# Side-chain preferences of a nanobody modelled against a bacterial DUF433 protein

The surface that the nanobody covers on this bacterial DUF433 domain-containing protein is a patch of helices, rich in aromatic residues and bordered by loops. CDR2 lies mainly against the helices, CDR3 reaches the loops, and the framework also contributes.

Target sequence: MSPKIQRYFIQKTPGVCGGNARIRDTRIAVWTLVSFRQQGASDEELLRNYPALTPEDLEAVWSYYQEHPQEIDQVIANDA

Starting nanobody: DVQLVESGGGLVQAGGSLRLSCAASGFTISDYLMYWGRQAPGKGREWVSGIFPGGGSTAYASSVKGRFTISRDNAKNTLYLQMNNLKPEDTALYYCVKIDDPNFSGFFDGDEFAYWGQGTQVTVSS

In silico complex, binder last:
């Protein structure tokens, strides 16, 4: 994954997605994608249901989760 | 017109169970991403569970996983939330959500991309 793509794919913006990590300029939060993936959703199903996303976007989301597992796990637990 | 009508709430003792229903009209429920959410007094909206279209995958907030089950009955155009082992902290107004624009999670950042029911109150006494 190139540094340019990784920098632009995942960002945090106050007031957007509750300030949680999101993919590019969308309002699709990393925690949402991770939550569905961990509970059985395939990449194909995610792309079908989030048509703004590309396979490269999902790769960036999974890489972000691998690098920040406690952040995302805590959001999934605390969004309840 | 799109309508979502929640029912099945009530007062229940801790450890008890309730089954919530969300009757949908004006659209086919199996074609859309649907959520259950809740809001306790003085707190922000809390995502509870989601289900993808077409018998798709489900997901749960970790605070309810293993206790709550989301499902839908396509013949009745109805979404369900089975809630078991209820706790006082589950006390909230529960509502279903239809997601119109999948580019928004729809839960935290704007109601204009989602339709919300009026909700059904669940109160869990200790």
């Amino acid at each position: 994954m190139s540094p340019k793509i990784q920098r632009y794919f995942i960002q945090k913006t106050p007031g957007v997605c509750g300030g949680n990590a999101r993919i590019r300029d969308t309002r699709i939060a990393v925690w949402t994608l991770v939550s569905f993936r961990q509970q059985g959703a395939s990449d194909e199903e995610l792309l079908r249901n989030y048509p703004a996303l590309t396979p490269e976007d999902l790769e960036a989301v999974w890489s972000y989760y691998q690098e920040h597992p406690q952040e995302i796990d805590q959001v999934i637990a605390n969004d309840a | 017109d799109v309508q979502l009508v929640e029912s099945g709430g009530g007062l229940v003792q801790a450890g008890g169970s309730l089954r919530l229903s969300c009757a949908a009209s004006g659209f086919t429920i199996s074609d859309y991403l649907m959520y259950w959410g809740r809001q306790a007094p003085g707190k922000g909206r809390e995502w509870v569970s989601g289900i993808f279209p077409g018998g798709g995958s489900t997901a749960y907030a970790s605070s309810v996983k293993g206790r709550f089950t989301i499902s839908r009955d396509n013949a009745k155009n109805t979404l369900y939330l089975q809630m078991n082992n209820l706790k006082p902290e589950d006390t909230a107004l529960y509502y279903c959500v239809k997601i119109d624009d999948p580019n928004f999670s729809g839960f935290f950042d704007g109601d204009e991309f989602a339709y919300w029911g009026q909700g059904t109150q669940v109160t869990v006494s200790s």

All structures are models, and computation, not measurement, decides whether a substitution strengthens binding, weakens it or leaves it unchanged. Residues are numbered sequentially along each chain, not by an antibody scheme. Each variant is built on and compared with the current lead, initially the starting nanobody.

## CDR2 and the helical face

The first variant has aspartate in place of Phe52, which rests against the target's Phe36, Ala41, Glu45, Leu46, Asn49 and Tyr50. The substitution is predicted to be strongly deleterious. No reliable binding mode emerges, probably because a charge suits neither this largely hydrophobic pocket nor the nearby Glu45.

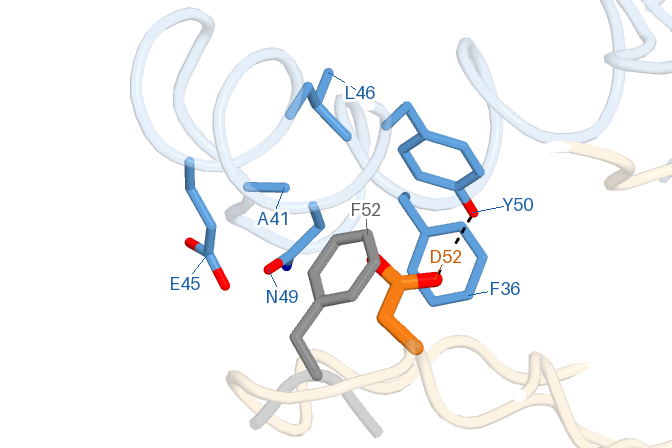
Aspartate (orange) in place of Phe52 (gray), with target residues in blue, including Phe36, Glu45 and Tyr50. Dashes in these pictures mark polar contacts in a single prediction; the text follows the consensus of the predictions, so the two can differ.

Ser57 of CDR2 hydrogen-bonds to the target's Glu45 and the backbone of Ala41. Tyrosine in its place is also predicted to be strongly deleterious. The complex cannot be modelled convincingly, suggesting that the ring is too large for this polar niche.

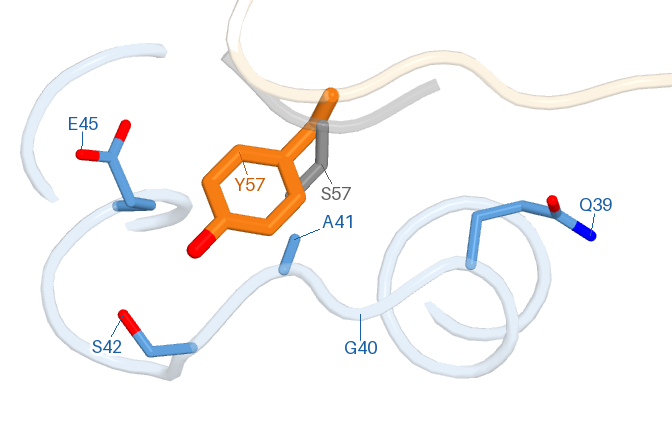
Tyrosine in place of Ser57, with target Gln39, Ala41 and Glu45.

Valine in place of Phe52 keeps the pocket residue hydrophobic, and is predicted to be deleterious. Its placement is uncertain, but valine may be too short to reach the walls that the ring touches.

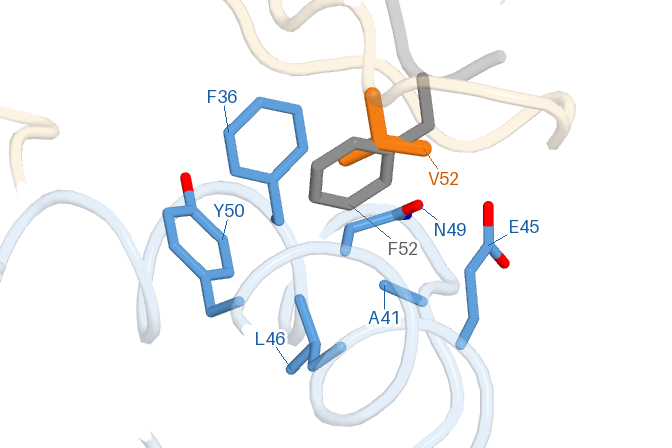
Valine in place of Phe52, with target Phe36, Leu46 and Tyr50.

## CDR3 and the edges of the patch

One variant combines leucine in place of Pro53, which touches the target's Asn49, with valine in place of Asp109. That CDR3 aspartate forms a salt bridge with the target's Arg27, hydrogen-bonds to the Cys17 backbone and touches Val16. The pair is predicted to be neutral and is not retained. The nanobody shifts, and Val109 makes no lasting contact, while Leu53 reaches Arg48 and hydrogen-bonds to Asn49 through its backbone. Gains and losses may cancel.

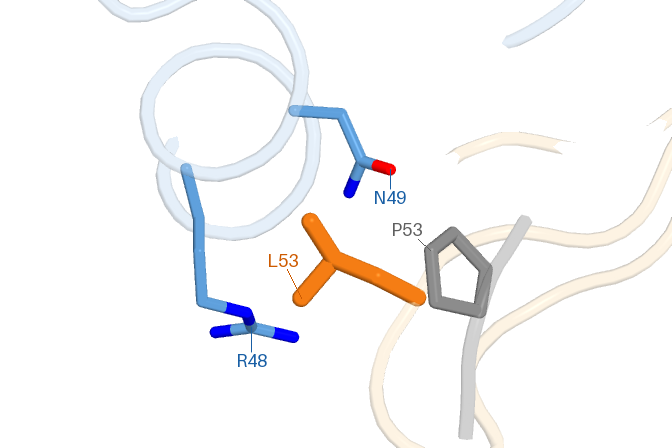
Leucine in place of Pro53, with target Arg48 and Asn49.

Asparagine in place of Asp109 comes with lysine in place of Asn103, which hydrogen-bonds to the backbone of the target's Ala52. Here the prediction is deleterious, with no dependable structure. Removing an acid and adding a base near the target's Arg27 may be unfavorable, although the effects cannot be separated.

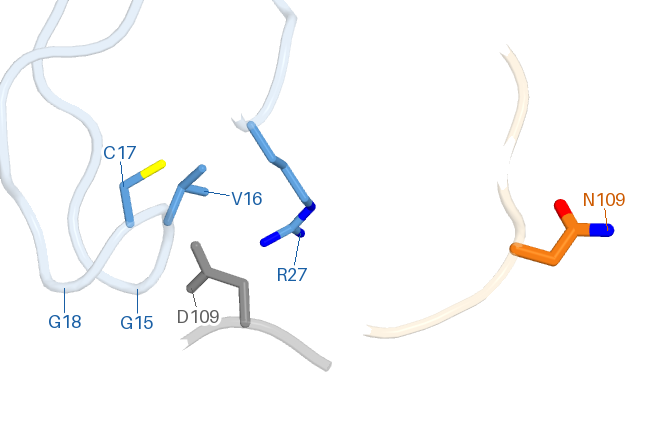
Asparagine in place of Asp109, overlaid on the earlier pose, with target Val16, Cys17 and Arg27.

Phe108 of CDR3 lies against the target's Trp31. Glutamate in its place is predicted to be beneficial, and this variant becomes the current lead. Glu108 still touches Trp31, adds Cys17 and Gly18, and hydrogen-bonds to Asn20 and Trp31. The likely advantage is that a carboxylate accepts hydrogen bonds that a phenyl ring cannot.

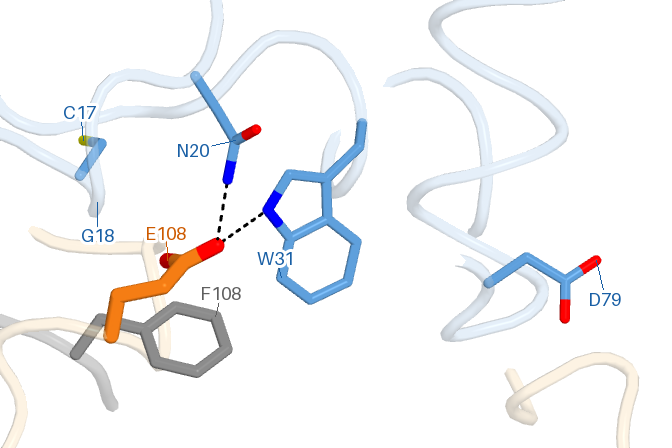
Glutamate in place of Phe108, with target Cys17, Gly18, Asn20 and Trp31.

Leucine in place of Ser57 is paired with serine in place of Asn103. In the current lead, Ser57 hydrogen-bonds to the target's Glu45, while Asn103 touches Ala52 and pairs with the Arg27 backbone. The combination is predicted to be strongly deleterious and yields no credible complex. Loss of the Ser57 hydroxyl could contribute, as with tyrosine.

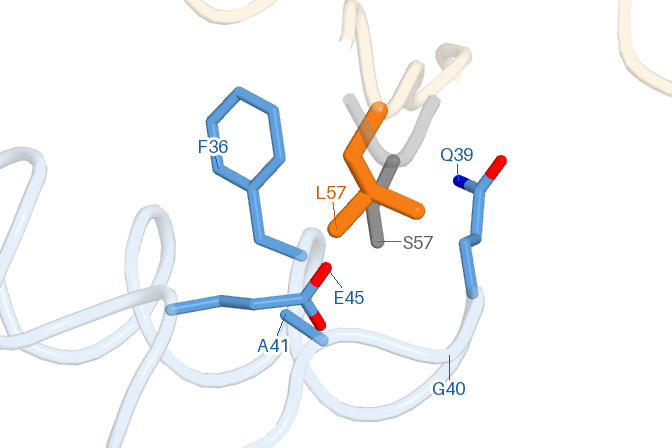
Leucine in place of Ser57, with target Phe36, Ala41 and Glu45.

Ser105 also forms a backbone hydrogen bond with the target's Arg27, which Gly106 only grazes. Threonine in place of Ser105 with valine in place of Gly106 is predicted to be strongly deleterious. Thr105 keeps the bond and reaches Ala29 and Trp31, but Val106 finds no partner, and the nanobody's Phe113 and Trp47 lose contacts with Arg27 and Asn78, respectively. Adjacent β-branched residues may strain the loop.

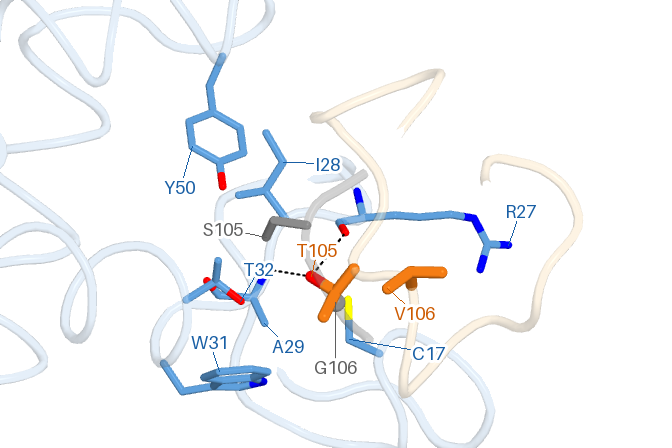
Threonine in place of Ser105 and valine in place of Gly106, with target Arg27, Ala29 and Trp31.

Tyrosine in place of Ser105 accompanies alanine in place of Gly56, a CDR2 residue that brushes the target's Glu45. A deleterious effect is predicted. Ala56 adds nothing, Tyr105 loses the backbone bond to Arg27, and framework contacts with the target's Asn78 disappear. The ring may displace CDR3.

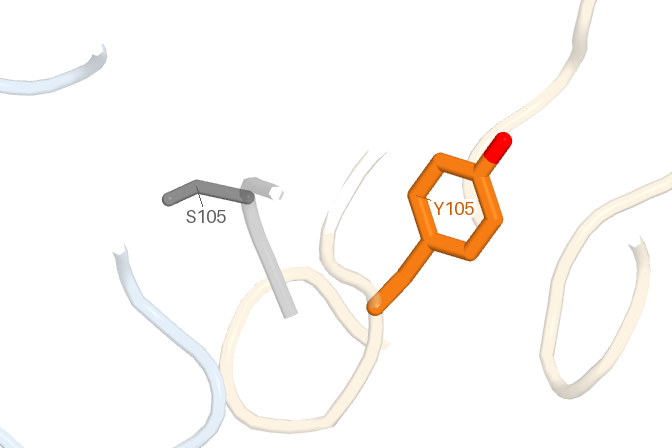
Tyrosine in place of Ser105, with the old binder overlaid on the new pose and no target residue near enough to draw.

Tyrosine alone in place of Asn103, beside the target's Arg27 and Ala52, is predicted to be deleterious. It preserves both contacts and adds Thr26, so the contacts do not explain the result.

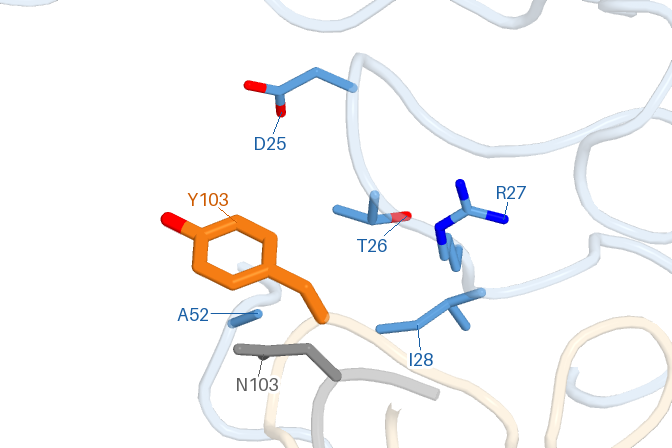
Tyrosine in place of Asn103, with target Thr26, Arg27 and Ala52.

## The Phe36 pocket and the Trp31 site

Isoleucine in place of Phe52, the pocket residue, is combined with tyrosine in place of Pro102, which lightly touches the target's Ile28, Asn49, Tyr50 and Pro51. The variant is predicted to be strongly deleterious and has no trustworthy pose. Isoleucine, β-branched like valine, may fit poorly, or the tyrosine may crowd the interface.

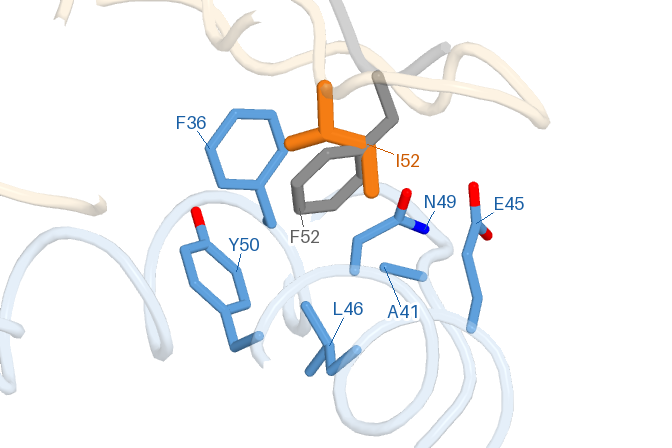
Isoleucine in place of Phe52, with target Phe36, Leu46 and Tyr50.

Glycine in place of Phe52 removes the pocket side chain altogether. The predicted effect is strongly deleterious. Gly52 merely skims the target's Asn49, and the nanobody's Ser57 loses a hydrogen bond to Glu45. Its Leu33 and Tyr35 engage the target's Tyr50, but apparently cannot compensate for an empty pocket.

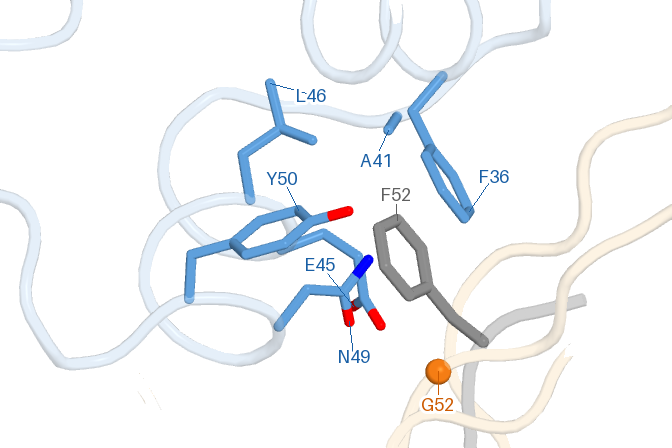
Glycine in place of Phe52, with target Phe36, Asn49 and Tyr50.

In CDR3, Phe107 touches the target's Trp31, and Glu108 hydrogen-bonds to Trp31 and Asn20. Tyrosine in place of Phe107 with leucine in place of Glu108 is predicted to be strongly deleterious. Tyr107 extends to Cys17 and Gly18, while Leu108 disengages. The ring may take over the glutamate's space without replacing its hydrogen bonds.

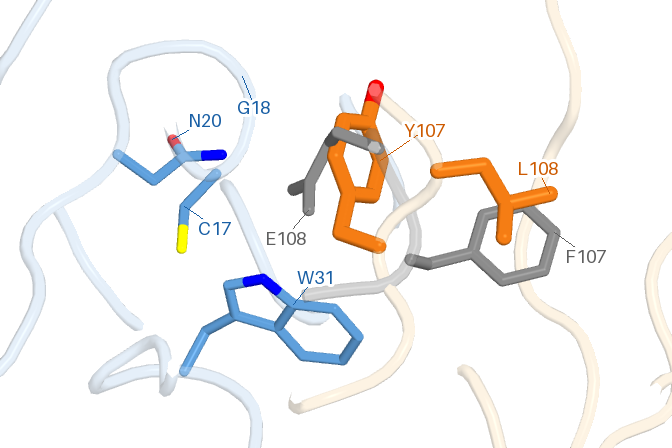
Tyrosine in place of Phe107 and leucine in place of Glu108, with target Cys17, Gly18, Asn20 and Trp31.

Another variant restores phenylalanine in place of Glu108 and has tyrosine in place of Phe104, which lies against the target's Arg27. It is predicted to be neutral, so the current lead stands. Phe108 touches only Trp31, Tyr104 stays on Arg27, and the nanobody's Asp109 gains a hydrogen bond to the Gly18 backbone. That bond or the tyrosine may offset the lost glutamate.

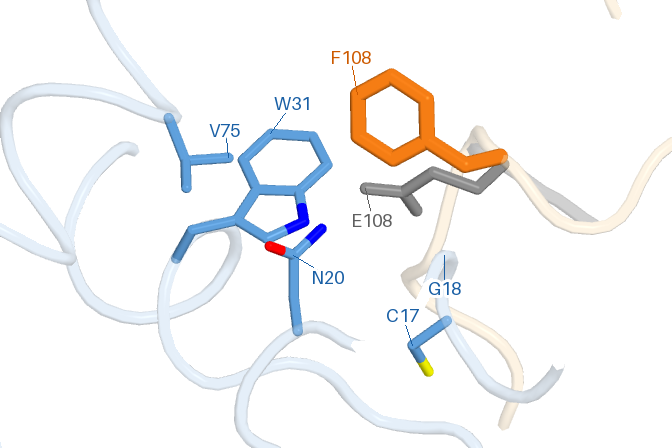
Phenylalanine in place of Glu108, with target Cys17, Asn20 and Trp31.

Tyrosine in place of Phe104 is then paired with leucine in place of Phe52, the ring in the target's Phe36 pocket. This combination is predicted to be beneficial and becomes the current lead. Leu52 retains Phe36, Glu45 and Tyr50, and Tyr104 remains on Arg27. Leucine branches farther from the backbone than valine or isoleucine, which may suit the pocket, but neither substitution can be credited alone.

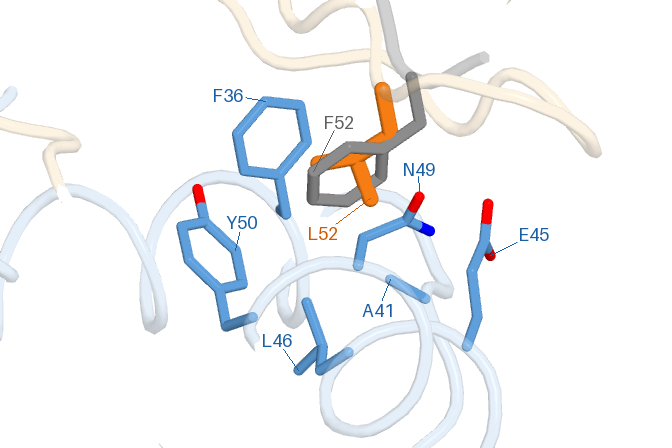
Leucine in place of Phe52, with target Phe36, Glu45 and Tyr50.

## The CDR2 turn and the Arg27 backbone

Gly54 of CDR2 has no persistent target contact, and Gly106 only grazes the target's Arg27. Phenylalanine in place of Gly54 with serine in place of Gly106 is predicted to be beneficial, and both join the current lead. Phe54 lies against Arg48 and Asn49, hydrogen-bonding to the latter through its backbone. Ser106 touches Cys17 and pairs with the Arg27 backbone. Either or both may help by engaging underused surface.

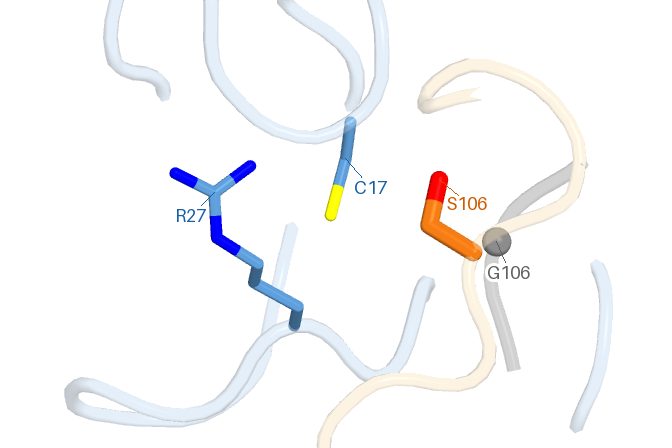
Serine in place of Gly106, with target Cys17 and Arg27.

Gly55 makes only glancing contact with the target's Glu45. Serine in its place is predicted to be strongly deleterious. It hydrogen-bonds to Glu45, but the nanobody's Phe54 loses Asn49 and its Leu33 loses Tyr50. The turn may need a backbone conformation that glycine adopts most easily.

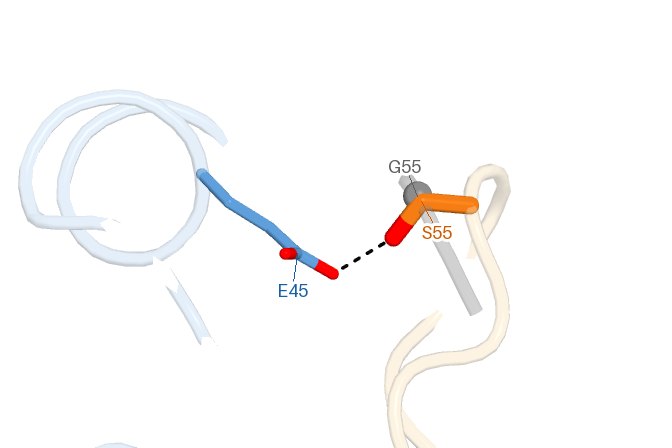
Serine in place of Gly55, with target Glu45.

Tyrosine in place of Phe54, on the target's Arg48 and Asn49, is combined with asparagine in place of Ser57, beside Ala41 and Glu45. The prediction is neutral, and neither is retained. Tyr54 reproduces the ring's contacts and Asn57 still hydrogen-bonds to Glu45, although backbone bonds to that residue are lost. Similar chemistry probably explains the tolerance.

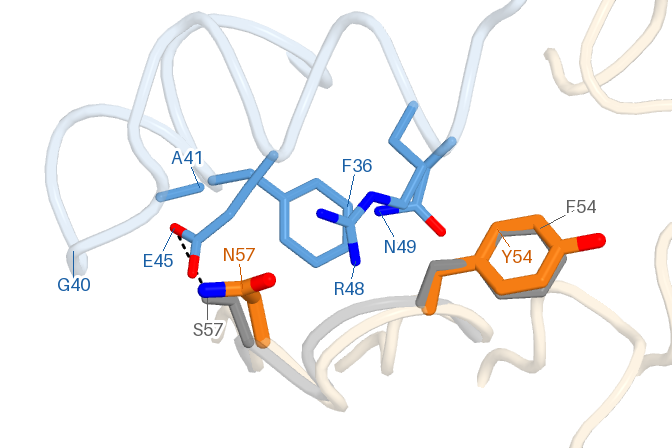
Asparagine in place of Ser57 and tyrosine in place of Phe54, with target Ala41, Glu45, Arg48 and Asn49.

## The interface as a whole

The best design carries Leu52, Phe54, Tyr104, Ser106 and Glu108. Its interface is modelled with confidence, and it is predicted to bind far better than the starting nanobody.

Final nanobody: DVQLVESGGGLVQAGGSLRLSCAASGFTISDYLMYWGRQAPGKGREWVSGILPFGGSTAYASSVKGRFTISRDNAKNTLYLQMNNLKPEDTALYYCVKIDDPNYSSFEDGDEFAYWGQGTQVTVSS

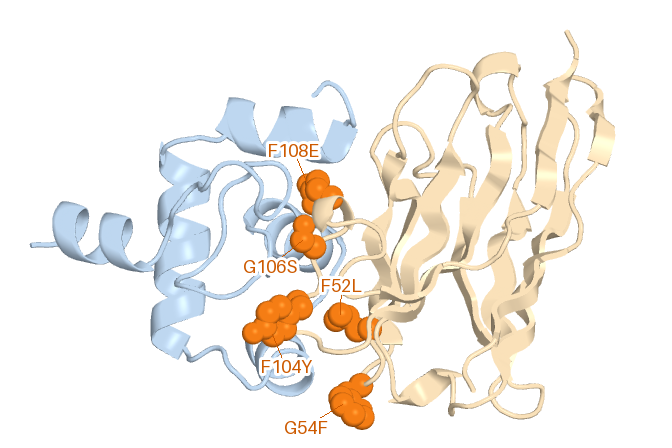
The final complex, with the target in pale blue, the nanobody in pale orange and the substituted side chains as orange spheres.

On the helical face, the predictions favor leucine or phenylalanine at nanobody position 52 against the target's Phe36, an aromatic ring at 54 over Arg48 and Asn49, glycine at 55, and a small polar residue at 57 for Glu45. In CDR3, they favor asparagine at 103 and serines at 105 and 106, whose backbones bond to the target's Arg27, with an aromatic residue at 104. Glutamate at 108 suits the target's Asn20 and Trp31, while aspartate at 109 supplies a salt bridge that may be dispensable. Several of these preferences rest on paired substitutions.

The predictions argue against charged, tiny or β-branched residues at 52, large side chains at 57, and added bulk at 103, 105 and 106. A new contact is not enough, especially when established ones are lost elsewhere.